# Mutating a nanobody against the ribonuclease VapC

Target, the bacterial ribonuclease VapC: MNKRILVDTSIWVEYFNRPESEYAQRLAEFLEMEAVCVTGIILAELLQGAKTDAEFELLRKNLKVLPLLKESEKTWEKVGKLSFELQRKGTVIPLTDCLIAVLAQENNCQVFTLHNHFTHVPQLEII

Starting binder, a 113-residue nanobody (VHH): QVQLQESGGGLVQPGGSLRLSCAASGTDVSLFRMGWYRQAPGKERELVASIVLDSNTKYAESVEGRFTISRDNVKNTLYLQMNSLKPEDTAMYYCRDYYRGSWGQGTQVTVSS

The predicted pose of the binder on its target:
């Protein structure tokens, strides 16, 4: 069974800016395997970082070829629940990272990230 | 199937210029990173230049200021403009599509008097 890999913004920034890094090379391998997916929030985070209209359109074109994981009403309830439960255990994670985590859980994705935040999420496979 | 075909290599005198082309089919040169590598006899293949998006370029230190990577999305072609060529630039030059992990067959550049 081929698990898809949800790649967060931190890794995409490595890919675009540091092509020789281990992270960029691993992402390139995952892209070649057709294993990479995106979420709407990751798309938005990357697009808002564009410095020109031309860069924005190219980034949009690049990310559009990847499968998009979609949220449902149940997704949003799970995001709220995850954030609430982590906070009561003393862990504060940005709501956007909770969304990424929940979408990865719903879709049985591995998460490829530089952020330690995701290690606090139960039953999430981080690579 | 991705096909990358390099051209524009040849024999050139030190100080001269060449422009390499990499015509792509089965992929789009504007998608993700594209790059040029080179391999001299007895050496490992090394990155020369890469490009992603419209302005994010990287160059090997040995070629910075002399080489320019660019692309033409209409012709679906990647370019490497090589100026002020030196004998140590002699190598087989390869185009790489990082998205598909594909390589061209290479074009020989020889810088010799």

Residues are numbered sequentially along each chain, not by an antibody scheme. The site is mostly helical. It includes the target's aromatic Trp12, Tyr15 and Phe16, its aliphatic Leu31, Leu58, Leu59, Val65 and Leu66, and polar residues such as Asn17, Glu32, Glu34, Lys61 and Asn62. The binder meets it with all three CDR loops.

Every structure and effect described here is computed by modelling the interface, and none is measured. Each candidate is made from the best design so far, called the parent, and compared with it.

## Candidate 1: Y99T

Predicted engagement of the target by the Y99T variant wanes sharply. In the parent, Tyr99 of CDR3 rests against the target's Leu31. Threonine is probably too short to replace the ring, though the variant has no reliable pose in which to check this. The parent stays.

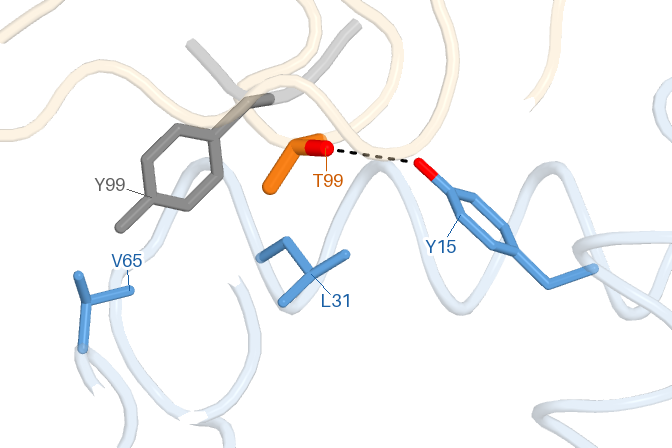
Y99T near the target's Tyr15, Leu31 and Val65, with the old side chain gray, the new one orange and target residues blue. Each close-up shows one of several predicted models, with close polar atoms joined by dashes; the description keeps to bonds found in a majority of the models.

## Candidate 2: F32D and L53I

With F32D and L53I, the binder is expected to bind much less readily. The parent's Phe32, in CDR1, nestles among the target's Trp12, Tyr15, Leu31, Asn62, Val65 and Leu66, while its Leu53, in CDR2, lies against the target's Glu55, Leu58 and Leu59. The variant cannot be placed with confidence. Burying a charged aspartate in a greasy pocket is the likelier cause, but the two mutations are not separated. Neither is kept.

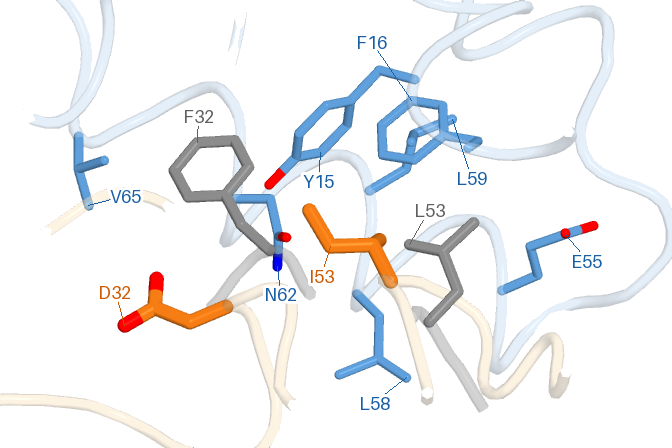
F32D and L53I laid onto the parent's pose, with target residues including Tyr15, Phe16, Leu58, Leu59 and Val65.

## Candidate 3: S30T

If the binder acquires S30T, the modelled complex is more stable. In CDR1, Ser30 hydrogen-bonds to the target's Lys61 and, through its backbone, to Asn62. Threonine keeps both bonds and also touches the target's Leu58, so its extra methyl group seems to add packing at no polar cost. This candidate becomes the parent.

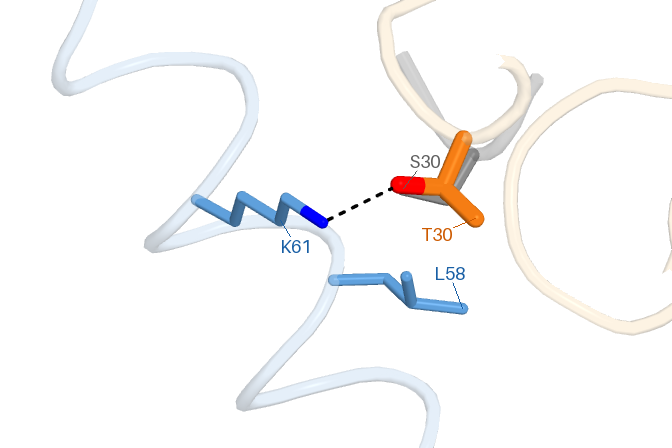
S30T beside the target's Leu58 and Lys61.

## Candidate 4: L53K and Y98P

Computed engagement by the L53K, Y98P variant falls steeply. The parent's Leu53 now contacts the target's Phe16 as well as Glu55, Leu58 and Leu59, whereas Tyr98 of CDR3 only grazes the target's Ala28 and Glu32. No dependable pose emerges. Lysine may bring charge onto a largely hydrophobic patch, proline may distort the loop, or both. The pair is dropped.

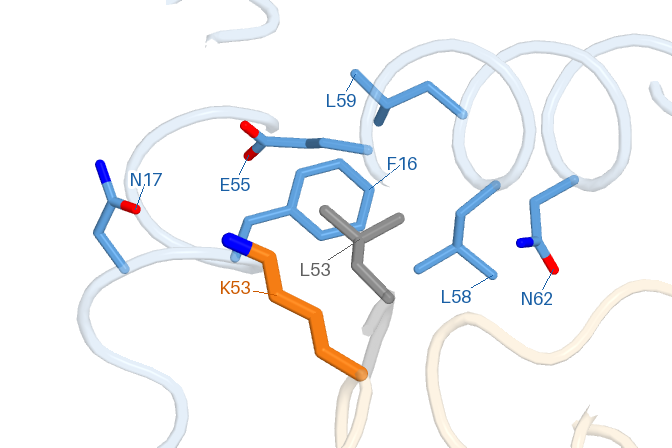
L53K with target residues including Phe16, Glu55, Leu58 and Leu59.

## Candidate 5: Y98G

Carrying Y98G, the binder is predicted to bind far more readily. The binder's Tyr98 is at the fringe of the target's Ala28 and Glu32, and Gly98 merely brushes the target's Tyr15, so direct contacts do not explain the gain. Losing the ring, or gaining backbone freedom, may let CDR3 settle better. Y98G joins S30T in the parent.

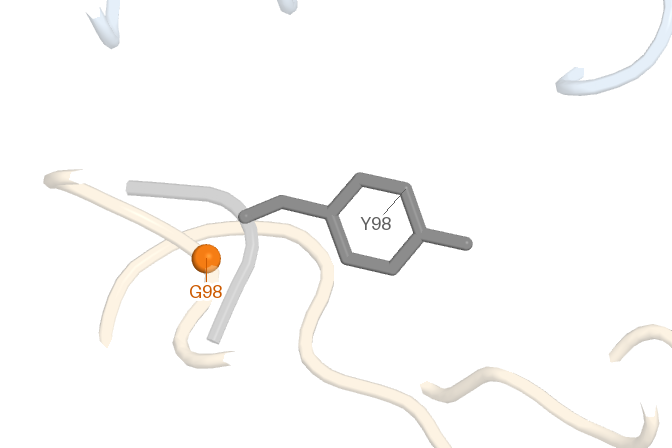
Y98G, with no target residue close enough to be drawn.

## Candidate 6: L53Y and G101K

Assuming the binder takes on L53Y and G101K, the complex is expected to be much less stable. The parent's Leu53 fits against the target's Phe16, Leu58 and Leu59, and Gly101 of CDR3 scarcely reaches the target's Glu32. Tyrosine may be too bulky for the leucine's place, but with an uncertain pose and two mutations, the cause stays open. The parent is unchanged.

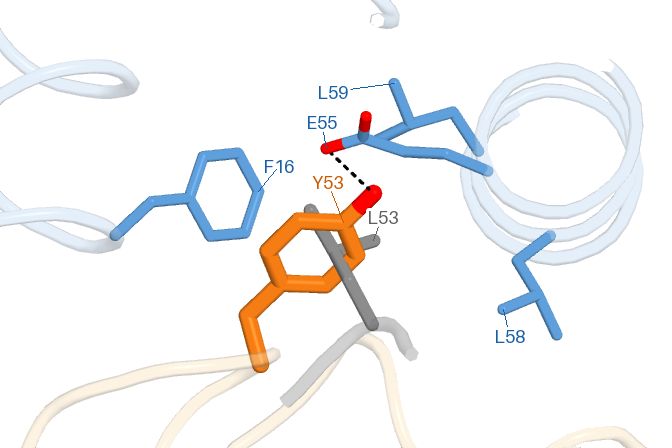
L53Y with the target's Phe16, Glu55, Leu58 and Leu59.

## Candidate 7: F32W

Modelled engagement by the F32W variant weakens. The binder's Trp32 keeps the pocket contacts of Phe32 and also reaches the target's Leu63, but the neighboring binder residue Leu31 loses touch with the target's Lys61. The larger ring seems to enter the pocket at the expense of the fit around it. Phe32 stays.

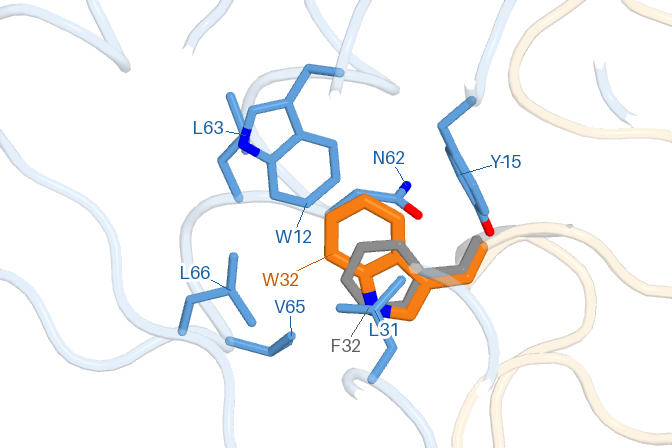
F32W among the target's Trp12, Tyr15, Leu31, Asn62, Leu63, Val65 and Leu66.

## Candidate 8: T30Y and L31Y

With T30Y and L31Y, the binder is predicted to bind far less readily. The parent's Thr30 bonds to the target's Lys61 and Asn62 and touches Leu58, while the binder's Leu31 lies along the target's Lys61, Asn62 and Val65. The variant finds no trustworthy pose. Two adjacent rings may overcrowd CDR1 against this helix, though neither can be blamed alone. Both are discarded.

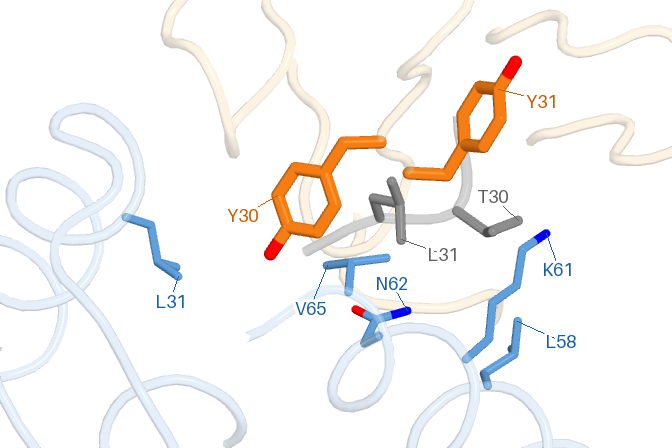
T30Y and L31Y laid onto the parent's pose, with the target's Leu31, Leu58, Lys61, Asn62 and Val65.

## Candidate 9: Y99N

Given Y99N, the computed complex is much less stable. In this parent, Tyr99 leans on the target's Val65. Asn99 instead hydrogen-bonds to the target's Tyr15, and the pose shifts. CDR1 gains contacts with the target's Asn62 and Phe16, but the binder's Asp28 loses its salt bridge to Lys61, and Thr30 lets go of Lys61 and Leu58. Together with Y99T, this suggests that a small polar residue cannot hold the binder in place as the ring does. Tyr99 is retained.

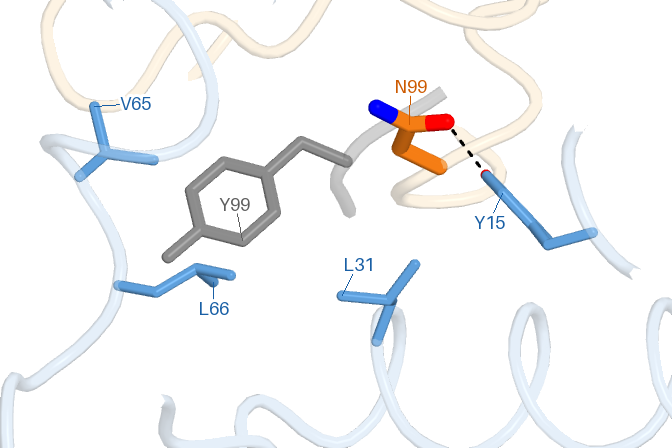
Y99N with the target's Tyr15, Leu31, Val65 and Leu66.

## Candidate 10: L31D and N56R

Predicted engagement by the L31D, N56R variant drops greatly. The parent's Leu31 covers the target's Lys61, Asn62 and Val65, and Asn56 of CDR2 hydrogen-bonds to the target's Asn17 and the backbone of Phe16. Aspartate gives up hydrophobic surface, and arginine may be too long for those short-range bonds. The pose is too uncertain to tell which matters, and the parent stands.

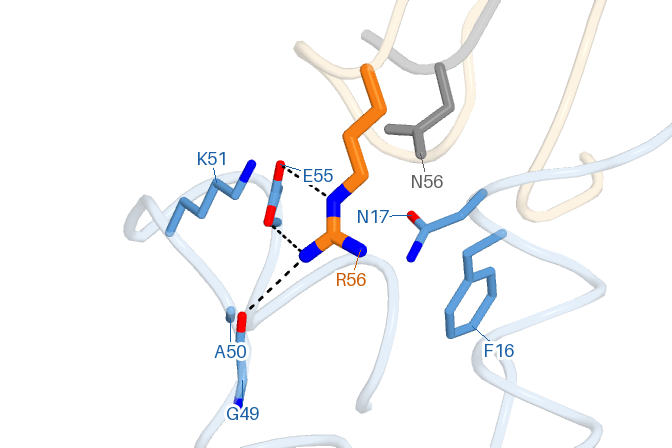
N56R with target residues including Phe16, Asn17, Lys51 and Glu55.

## Candidate 11: F32Y and Y99L

Bearing F32Y and Y99L, the binder is expected to bind less readily. The binder's Tyr32 adds a hydrogen bond to the backbone of the target's Asn62 but no longer contacts Leu66. Leu99 leaves the target's Val65 and only skims its Leu31 and Glu32, and the binder's Leu31 also loses Val65. The new bond apparently does not repay the lost packing, though each mutation's share is unknown. Neither is carried forward.

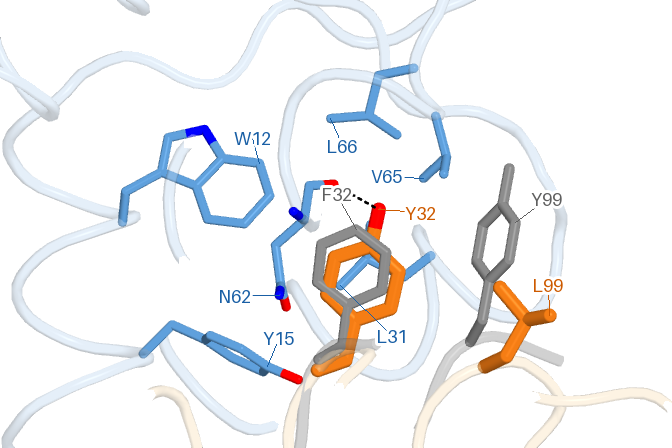
F32Y and Y99L with the target's Trp12, Tyr15, Leu31, Asn62, Val65 and Leu66.

## Candidate 12: L31S and N56M

If the binder acquires L31S and N56M, the modelled complex is far less stable. Serine removes most of the side chain that the binder's Leu31 lays on the target's Lys61, Asn62 and Val65. Methionine lacks the amide with which Asn56 can bond to the target's Phe16 and Asn17. Either could explain why no convincing pose is found. The parent stays.

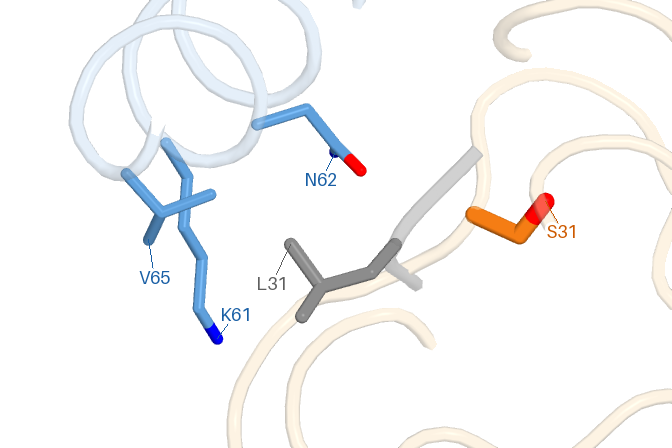
L31S, from the double mutant, with the target's Lys61, Asn62 and Val65.

## Candidate 13: L31S

Computed engagement by the L31S variant declines sharply. The pose is again unreliable, so this mutation is enough for a large loss even with the binder's Asn56 intact. Leucine's nonpolar bulk against the target's Val65 and the stem of Lys61 is probably what serine cannot supply. The binder keeps Leu31.

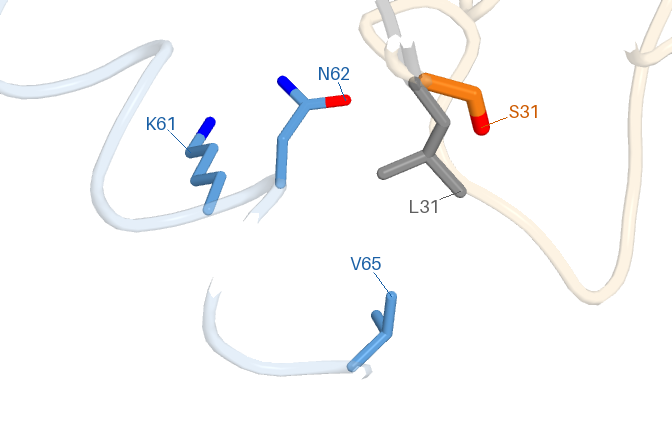
L31S alone, with the target's Lys61, Asn62 and Val65.

## Candidate 14: R33L and G101R

With R33L and G101R, the binder is predicted to bind less readily. Arg33 of CDR1 hydrogen-bonds to the backbone of the target's Phe16 and rests on Pro19. Leu33 keeps the Pro19 contact and the main-chain bond to the target's Tyr15, and packs against that tyrosine, but the Phe16 bond disappears. The binder's Arg101 reaches the target's Ala28 and Glu32, where glycine hardly touched. The lost bond may outweigh the added packing. The pair is set aside.

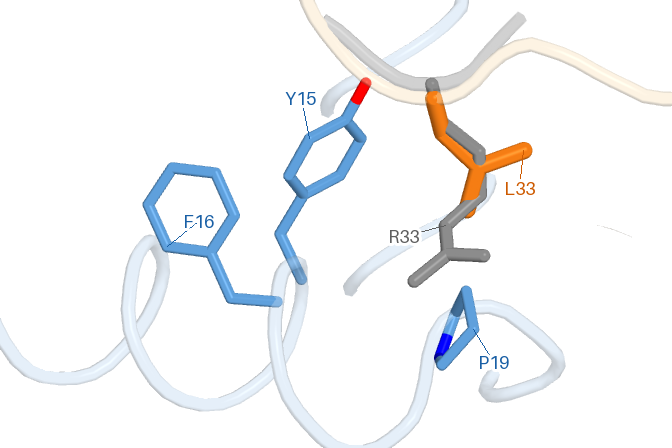
R33L, from the double mutant, with the target's Tyr15, Phe16 and Pro19.

## Candidate 15: R33L

Assuming R33L alone, the complex is expected to be much less stable. The bond to the target's Phe16 is again missing, and the binder's Leu31 also slips off the target's Val65. This loss is larger than the double mutant's, suggesting that G101R partly compensates in that background. Arg33 is retained.

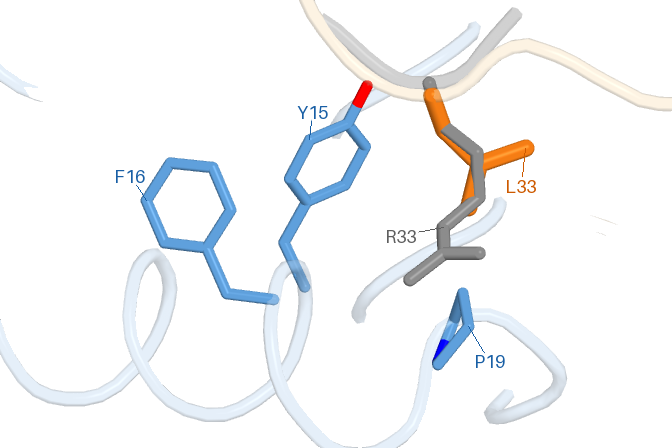
R33L alone, with the target's Tyr15, Phe16 and Pro19.

## Candidate 16: R33Q and D54G

Modelled engagement by the R33Q, D54G variant wanes. The binder's Gln33 stays on the target's Tyr15 but reaches neither the Phe16 backbone nor Pro19. Position 54 of CDR2 is marginal to the target's Leu58 as either aspartate or glycine. As with leucine, the missing Phe16 bond points to a need for arginine's long hydrogen-bond donor, although D54G may also play a part. The parent is unchanged.

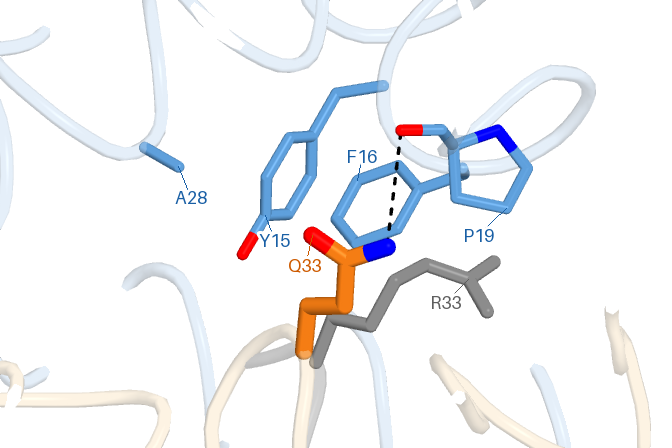
R33Q with the target's Tyr15, Phe16, Pro19 and Ala28.

## Candidate 17: K58Y and R96K

Carrying K58Y and R96K, the binder is predicted to bind more readily. In CDR2, the parent's Lys58 contacts the target's Pro19, while Tyr58 extends over both Pro19 and Glu20. In CDR3, Lys96 preserves the salt bridge that Arg96 makes with the target's Glu32. An aromatic ring is a natural partner for proline and may explain the gain, but neither mutation is tried alone. Both are kept.

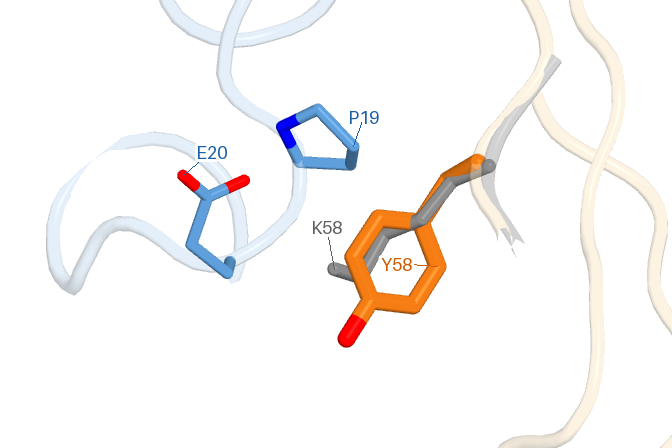
K58Y beside the target's Pro19 and Glu20.

## The resulting design

The best design combines S30T, K58Y, R96K and Y98G. Its interface is modelled with confidence, and it is predicted to bind far better than the starting nanobody.

Final sequence: QVQLQESGGGLVQPGGSLRLSCAASGTDVTLFRMGWYRQAPGKERELVASIVLDSNTYYAESVEGRFTISRDNVKNTLYLQMNSLKPEDTAMYYCKDGYRGSWGQGTQVTVSS

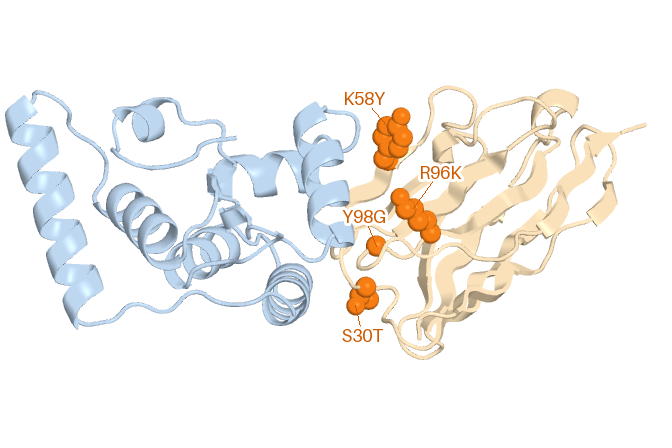
The whole final complex, with the target pale blue, the binder pale orange and the side chains that differ from the start as orange spheres.

## What this target wants from a binder

The predictions favor a closely fitted hydrophobic center supplied by CDR1. The binder's Phe32 fills the pocket around the target's Trp12, Tyr15, Val65 and Leu66, where tryptophan is less suitable despite its longer reach. The binder's Leu31 and Tyr99 flank the target's Val65, and small polar replacements at either position are heavily disfavored. Leu53 of the binder covers the target's Phe16, Leu58 and Leu59 and is worth keeping, though its replacements fare poorly only in pairs, never having been tried singly.

Around that center, the models favor Arg33 for its bond to the target's Phe16 backbone, and Thr30 for both bonding to the target's Lys61 and touching Leu58. The binder's Asn56 also bonds to the Phe16 backbone, and its Asp28, Lys96 and Arg100 pair with the target's Lys61, Glu32 and Glu34, respectively, though none is tested alone. Glycine is strongly preferred to tyrosine at binder position 98, for reasons the contacts leave unclear, and Tyr58 over the target's Pro19 is favored in combination with Lys96.

The predictions argue against placing charge on the hydrophobic patches, crowding CDR1 with larger rings, or trading established packing for a new hydrogen bond.